# Mutating a helical minibinder against PEX16

The target was the peroxisomal membrane protein PEX16 from Malassezia: MSKPAVPTPAEKRSLVDEVLGAFRHVPPSKTLDHVGRFLSTWSGTDKSLMTVQYSSKAVVGVLLFLQGVRARLNLSTVGKTPSGVAPLLKLADLIGDARILYRIWGLLPMIQWLITIERTPPPTKLLLQIERIQAWSMVAYCPMEAIAYLGYHKVLNVSTDAQNWLWKHALRLWLLYIVLQFVHLIEDNRLLRLRTKALERSRGHPQPRVVKGSTEPSAPLSEDQQVTRRMWDEIRERKTSTGRCRAA

The starting binder had 63 residues: LFRIRREAQRAFFDSMGQTIELRRQIRKPRPKGNPRSVPRLLRRQLRIAVQTLSQLFALLERA

A model of the two together, with the target as the first chain:
């Protein structure tokens, strides 16, 4: 039980906010930036491996077709698999296995995503919490998928019950992500509508409405306009602070 | 069945990457907003979310 002399509102933050925002304590680092650039290359590597895998299977198909045609034309070399078919199939299998192992490394982009959320936060606290929960769910998803897959291929000694448990909870994490994505979109749409209303009202209040050189409003702003101004002010303050940290 | 799960998981990662990129595009520092681009990007994200949900329900039905 802590004993603060004078409790402040910041000390009343929920435990959930402290846990979800744990990566806000991570300082900017050139190593993380270099890892991030390397991991974007890894996304390109996965697509390149997929292309090679499917191209190898296509070449096998062509070789088997040509073997059939050649056997009809040249008689009885029938039944011999072309010497290139077995190595190409083995290569495709190895690439498939490597792409699965590559997904374990997908955890690093998820951690970088968490750090990015804290460095360049979304415009509202609701969106911030949604993105934090989404990112943490994916950080949990990646190891669970990898362990279940390795257990299926008998690389790890994982019981069938544990494999089913991992698959079940991986699907639950998917569901959590999707539900949060819909909530995120609803909030994004509300922000868009508020911005549109604020722009409309700004054009409805002509610039010659300067009363005695004052910035005082001649009529009180609506609640929608006040919310929109607060949101944009918060975004600017966040970007300014984050930009200085990034530059450091 | 197992192969279907594998392909759905891969599609999920792709959809997640697309969603993150679309969020970045909406948040680009542009003082003169492009109102047409933002609603279009949100509709794209919605379509991706619906597709991902459909894939999840297909997996749950087979489980």
């Amino acid at each position: 039980m802590s004993k603060p002399a004078v409790p402040t509102p910041a000390e009343k933050r929920s435990l959930v906010d402290e846990v979800l925002g744990a990566f806000r304590h991570v300082p900017p680092s050139k190593t993380l930036d270099h890892v991030g650039r390397f991991l974007s290359t890894w996304s390109g590597t996965d697509k390149s491996l997929m292309t090679v895998q499917y191209s190898s299977k296509a070449v096998v198909g062509v070789l088997l077709f040509l073997q059939g045609v050649r056997a009809r034309l040249n008689l009885s070399t029938v039944g011999k698999t072309p010497s290139g078919v077995a190595p190409l199939l083995k290569l495709a299998d190895l690439i498939g296995d490597a792409r699965i192992l590559y997904r374990i490394w997908g955890l690093l982009p998820m951690i970088q995503w968490l750090i990015t959320i804290e460095r360049t936060p979304p415009p509202t606290k609701l969106l911030l919490q949604i993105e934090r929960i989404q990112a943490w769910s994916m950080v949990a998803y990646c190891p669970m998928e990898a362990i279940a897959y390795l257990g299926y291929h008998k690389v790890l000694n994982v019981s069938t019950d544990a494999q089913n448990w991992l698959w079940k909870h991986a699907l639950r994490l998917w569901l959590l992500y999707i539900v949060l994505q819909f909530v995120h979109l609803i909030e994004d749409n509300r922000l868009l509508r508020l911005r549109t209303k604020a722009l409309e009202r700004s054009r409805g209040h002509p610039q010659p409405r300067v009363v005695k050189g004052s910035t005082e409003p001649s009529a009180p702003l609506s609640e929608d306009q006040q919310v929109t101004r607060r949101m944009w002010d918060e975004i600017r303050e966040r970007k300014t602070s984050t930009g200085r940290c990034r530059a450091a | 069945l197992f192969r279907i799960r594998r392909e759905a998981q891969r599609a999920f990662f792709d959809s997640m990457g697309q969603t993150i990129e679309l969020r970045r595009q909406i948040r680009k520092p542009r003082p003169k907003g492009n109102p047409r681009s933002v609603p279009r990007l949100l509709r794209r994200q919605l379509r991706i979310a619906v597709q991902t949900l459909s894939q999840l329900f297909a997996l749950l039905e087979r489980a």

The site was largely helical. Binder helix 1 ran from the target's basic R99 and R103, past its M138, Y141 and W174, to its polar E131, Q134 and H184. Helix 2 lay along a mostly hydrophobic target strip from L171 to L192. All structures and binding changes here were computed, not measured. Each mutant was compared with the parent sequence, the best design up to that point.

## R6A+R10F+V38M

Binder R6 touched target I100 and Y149, R10 faced target R99 and R103, and V38 met target L192. When these mutations were introduced, predicted binding weakened. F10 removed the charge repulsion, but A6 lost target Y149 and binder Q45 lost its hydrogen bond to target Q181. Their effects could not be separated.

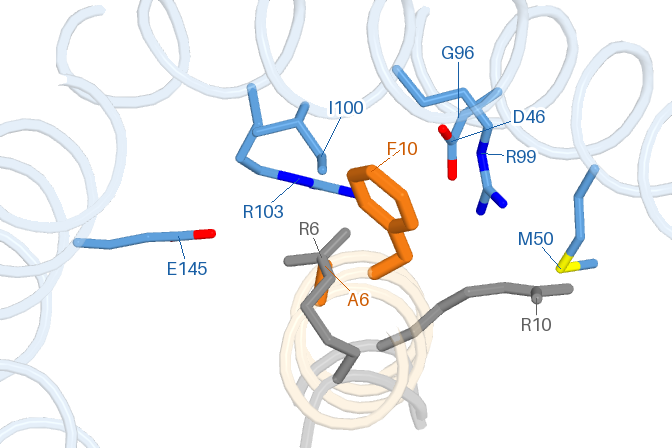
R10F and R6A near target R99, I100 and R103, with old side chains gray, new ones orange and target residues blue. Only one of the repeated predictions is pictured each time, with dashes for its possible hydrogen bonds; the discussion ignores those that don't recur across predictions.

## R10E

Binder R10 sat uncomfortably close to the target's like-charged R99 and R103. Swapping in glutamate left predicted binding about the same. E10 formed a salt bridge with target R99, and binder D14 paired with both arginines. Desolvating those charges may have offset the gain. The parent sequence stayed.

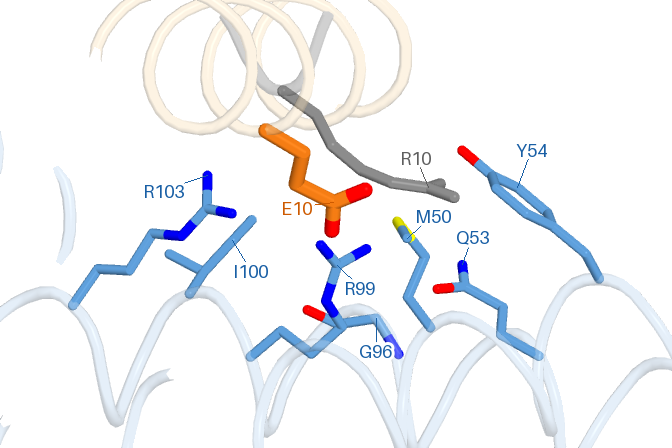
R10E beside target R99 and R103.

## F2D+L56F

Binder F2 rested against target Y149, Y152 and W167, and L56 against target L171, W174, L175 and I178. This mutant plausibly bound like the parent sequence, by the prediction, and was not kept. D2 gave up most of its packing while F56 retained the leucine's partners. Either both positions were tolerant or the effects cancelled.

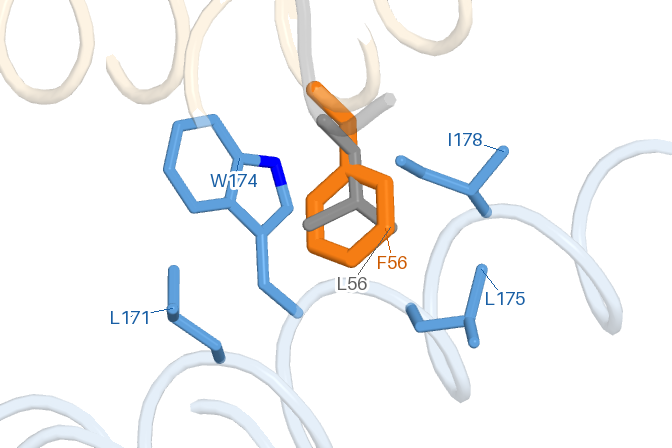
L56F among target L171, W174, L175 and I178.

## R27W+A49Y

Binder R27 touched target P122, formed a salt bridge with its E131 and hydrogen-bonded to its H184; A49 sat against target F182. Predicted binding fell sharply, and no reliable pose emerged. Losing the salt bridge or crowding the alanine's space could have been responsible.

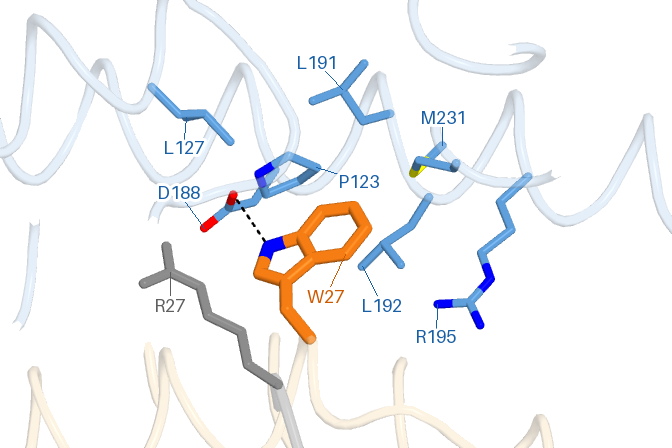
R27W with target P123, L127, D188 and L192.

## F2H+F13W+I20R

Binder F2 lay on the target's aromatic patch around Y152, F13 on its R103, Y141 and C142, and I20 on its W113. Swapping in all three gave a stronger predicted binder, which became the parent sequence. W13 reached target G106 and M110 and hydrogen-bonded to target E145, something phenylalanine's ring cannot do. R20 stayed on target W113, perhaps favored by a cation–π interaction, while H2 kept only target Y152. No mutation could be credited individually.

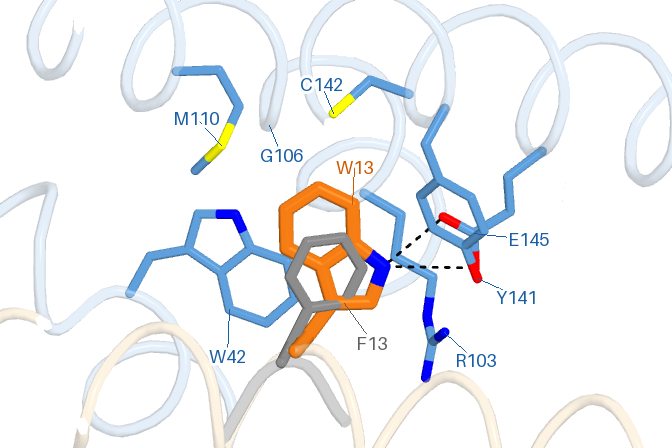
F13W among target G106, M110, Y141, C142 and E145.

## R5Q+R20K+T52V

Binder R5 touched target W167, R20 target W113, and T52 target W174 and I178. With these conservative changes, the model suggested much worse binding. Q5 kept its partner, but K20 found no stable contact and V52 lost target W174. Lysine may have substituted poorly for a flat guanidinium against tryptophan.

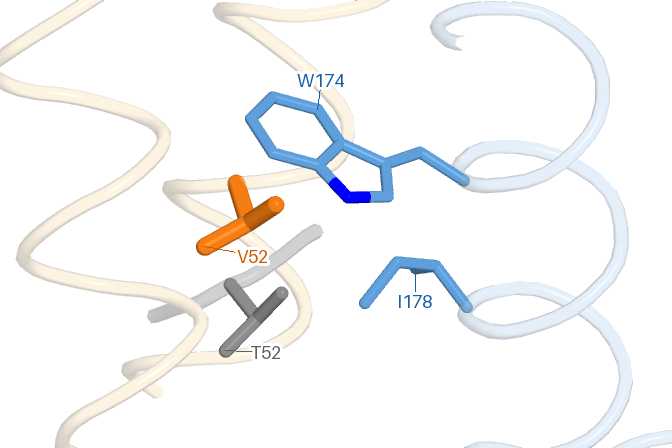
T52V beside target W174 and I178.

## L42Y

Binder L42 leaned on target D188. When tyrosine was introduced, predicted binding weakened. Y42 added target L185 and N189, yet distant binder W13 lost target M110, Y141 and C142. The bulkier ring may have disturbed the seating of helix 1.

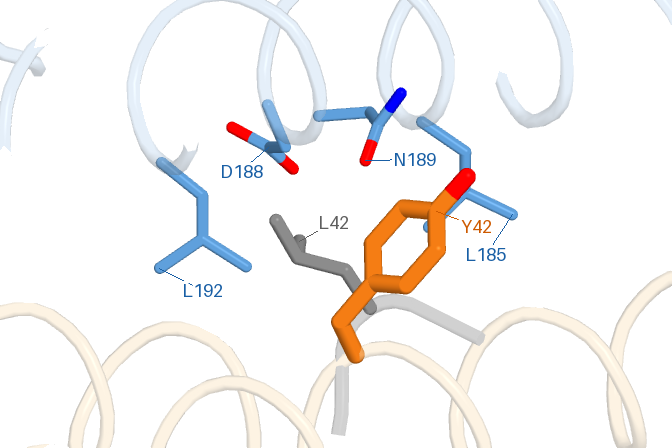
L42Y near target L185, D188 and N189.

## R10G+Q45E+A49R

Binder R10 was near target R99, Q45 hydrogen-bonded to target Q181, and A49 touched target F182. These substitutions gave a much weaker predicted binder with a shifted pose. E45 kept the hydrogen bond, R49 extended to target Q181, and G10 made little contact. Glycine may have destabilized helix 1, and, as with A49Y, a large residue at 49 may have fitted poorly.

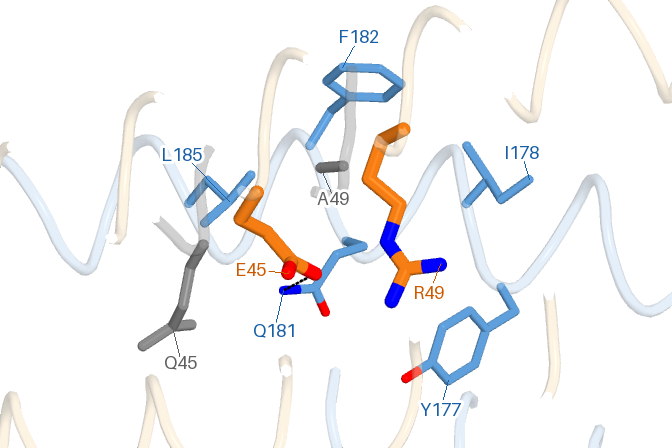
A49R and Q45E near target Q181, F182 and L185.

## D14E+T19V+V38G

Binder D14 had no stable partner, T19 grazed target Y177 and Q181, and V38 grazed target L192. The prediction pointed to poorer binding. All three replacements remained marginal to the interface, so the contacts did not explain the loss.

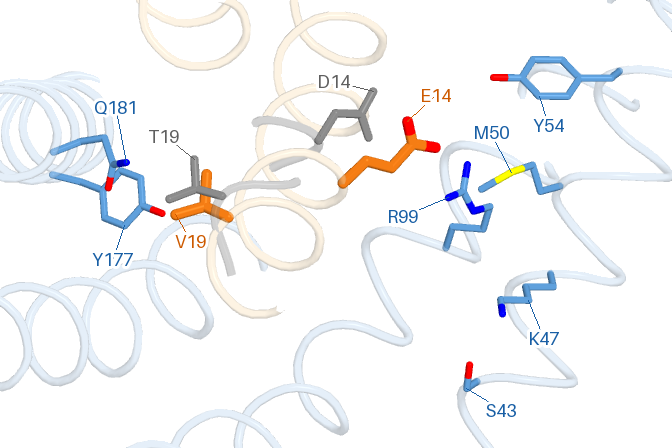
D14E and T19V with target M50, Y177 and Q181.

## R5V+A8F+R20Y

Binder R5 and R20 lay on target W167 and W113, respectively, and A8 brushed target W174. With these mutations, modelled binding declined. V5 and Y20 kept their partners. F8 packed against target W174, but binder T52 lost that ring, suggesting competition for space.

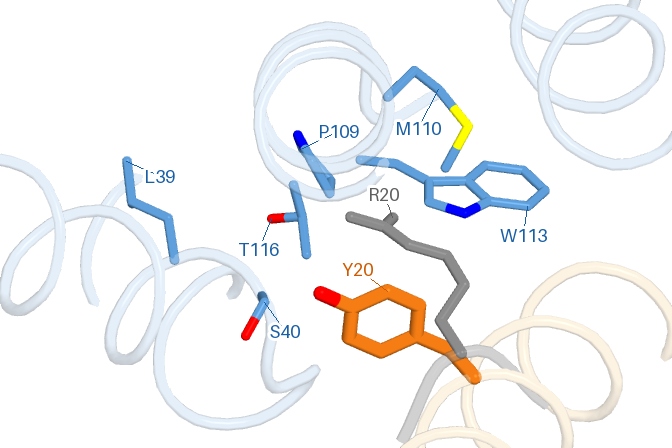
R20Y near target P109, M110 and W113.

## F12L+V38L+V50A

Binder F12 nestled among target M138, Y141, W174 and Y177; V38 skimmed target L192, and V50 touched target F182. The swaps yielded a weaker predicted binder, and the pose moved. L38 packed more closely, but L12 lost target Y141 and A50 nearly left target F182. The smaller side chains probably filled the interface less well.

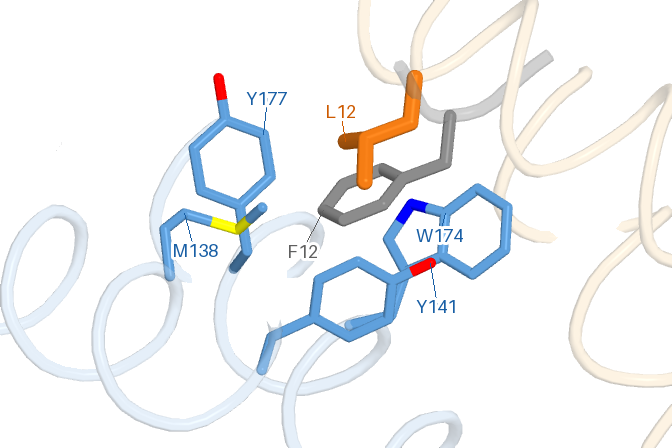
F12L among target M138, Y141, W174 and Y177.

## A8Q+V38A+L42Y

Binder A8 and V38 lightly touched target W174 and L192, and L42 met target D188. The calculation suggested far worse binding, although Q8 packed on target L171 and W174 and Y42 hydrogen-bonded to the target's L185 backbone. Binder W13 again lost target Y141, consistent with Y42 unsettling the other helix, though the accompanying mutations may have contributed.

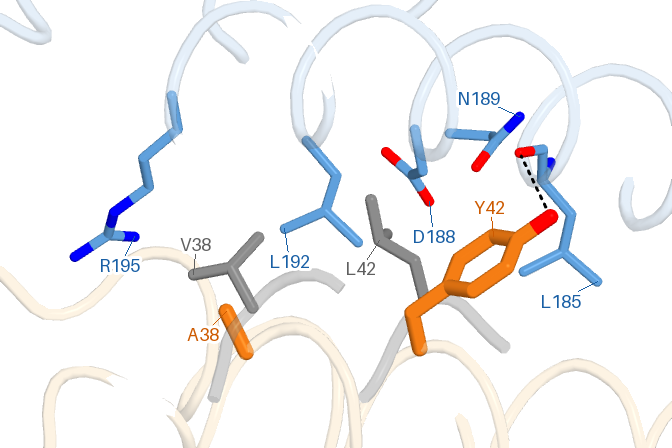
L42Y and V38A near target L185, D188, N189 and L192.

## H2M+R23Y

Binder H2 touched target Y152, while R23 lay against target E131 and H184 and hydrogen-bonded to its Q134 and Q181. When both were replaced, predicted binding dropped steeply, leaving no dependable pose. Position 2 had accepted varied residues, so losing R23's polar network was the likelier cause.

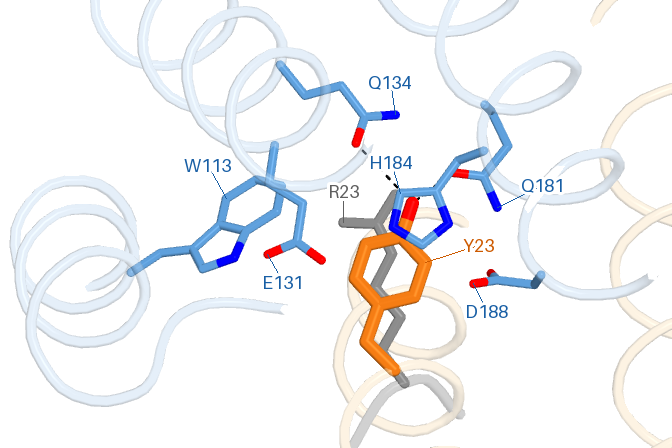
R23Y among target E131, Q134, Q181 and H184.

## F12Y+R20M+P39L

Binder F12 occupied the target's M138, Y141, W174 and Y177 pocket, R20 lay on target W113, and P39 on target L192. Swapping these gave a much weaker predicted binder in an altered pose. M20 kept its partner, but Y12 lost target Y177 and L39 made only glancing contact. The pocket may have suited the added hydroxyl poorly.

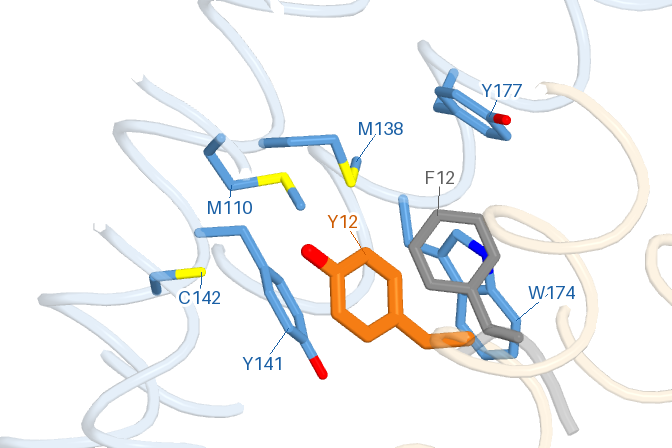
F12Y among target M138, Y141, W174 and Y177.

## R10N

Binder R10 still faced the positive charge of target R99. With asparagine there, the prediction indicated better binding, and this became the parent sequence. N10 hydrogen-bonded to target R103 and the target's G96 backbone. The pose shifted, letting binder R6 form a salt bridge with target D93 and binder R5 hydrogen-bond to target N164. Since R10E had also removed the repulsion without benefit, the amide's particular fit probably mattered.

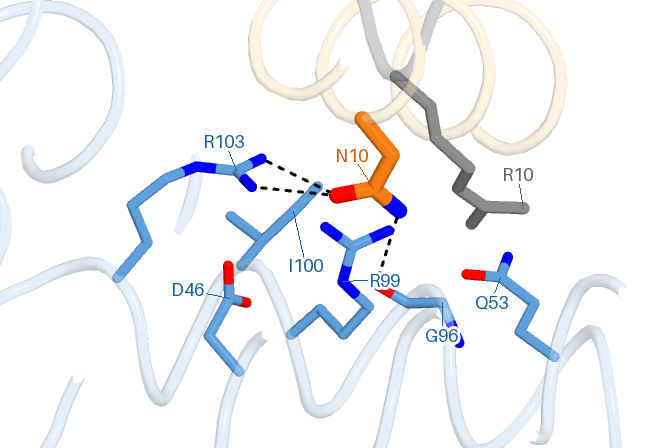
R10N beside target G96, R99 and R103.

## R5V+R30K

Binder R5 now engaged target N164 and W167, while loop residue R30 had no stable partner. When these mutations were introduced, predicted binding weakened. K30 remained unengaged, and V5 kept the packing but lost the hydrogen bond, the likelier cost.

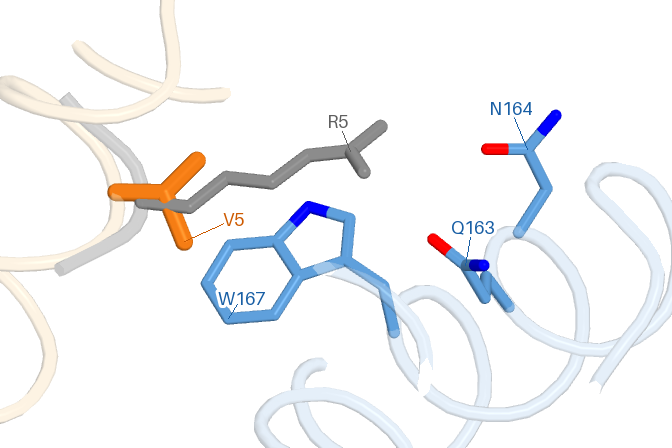
R5V near target N164 and W167.

## P35D+T52M

Binder P35, in the loop, made no lasting contact, and T52 touched target I178. Swapping in both produced a stronger predicted binder, which was kept. D35 formed a salt bridge with target R195, M52 reached target Y177 as well as I178, and binder L56 regained target I178. Either the charge pairing or methionine's longer reach could have helped.

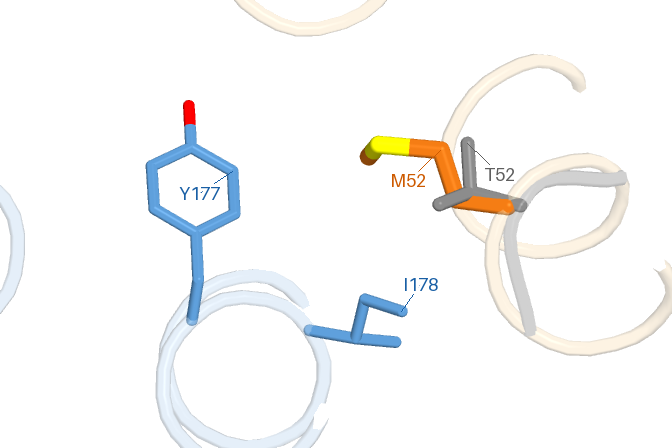
T52M beside target Y177 and I178.

## The resulting design

The best design carried F2H+R10N+F13W+I20R+P35D+T52M and was predicted to bind far better than the start, with a confidently modelled interface.

Its sequence was: LHRIRREAQNAFWDSMGQTRELRRQIRKPRPKGNDRSVPRLLRRQLRIAVQMLSQLFALLERA

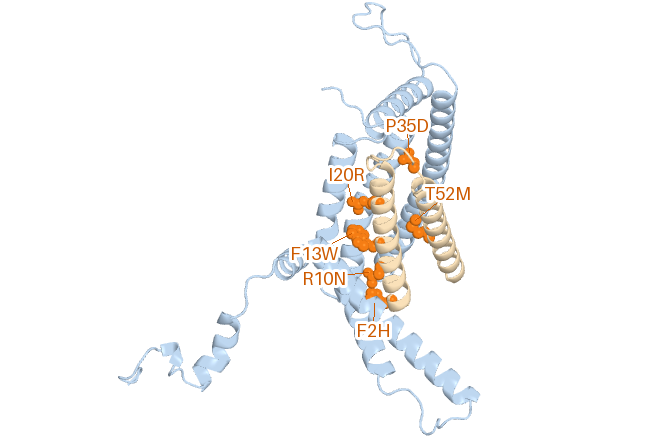
The final complex, with the target pale blue, the binder pale orange and side chains differing from the start as orange spheres.

## What this target wants

The predictions favored a hydrophobic center: binder F12, W13 and M16 around target M110, M138 and Y177, with binder L46, V50, M52, L53 and L56 along the target's L171 to L185 strip. Around it, they favored a neutral amide at binder 10 and arginines at binder 5, 6, 20, 23 and 27, the last two serving the target's polar E131, Q134 and H184 region. An acid at binder 35 complemented target R195.

The clearest thing to avoid was tyrosine at binder 42. Enlarging binder A8 or A49, replacing F12, and putting aromatics at 23 or 27 also went with weaker predicted binding, though only in combined mutants. Added local contacts were no guarantee of a predicted gain, particularly when packing elsewhere was lost.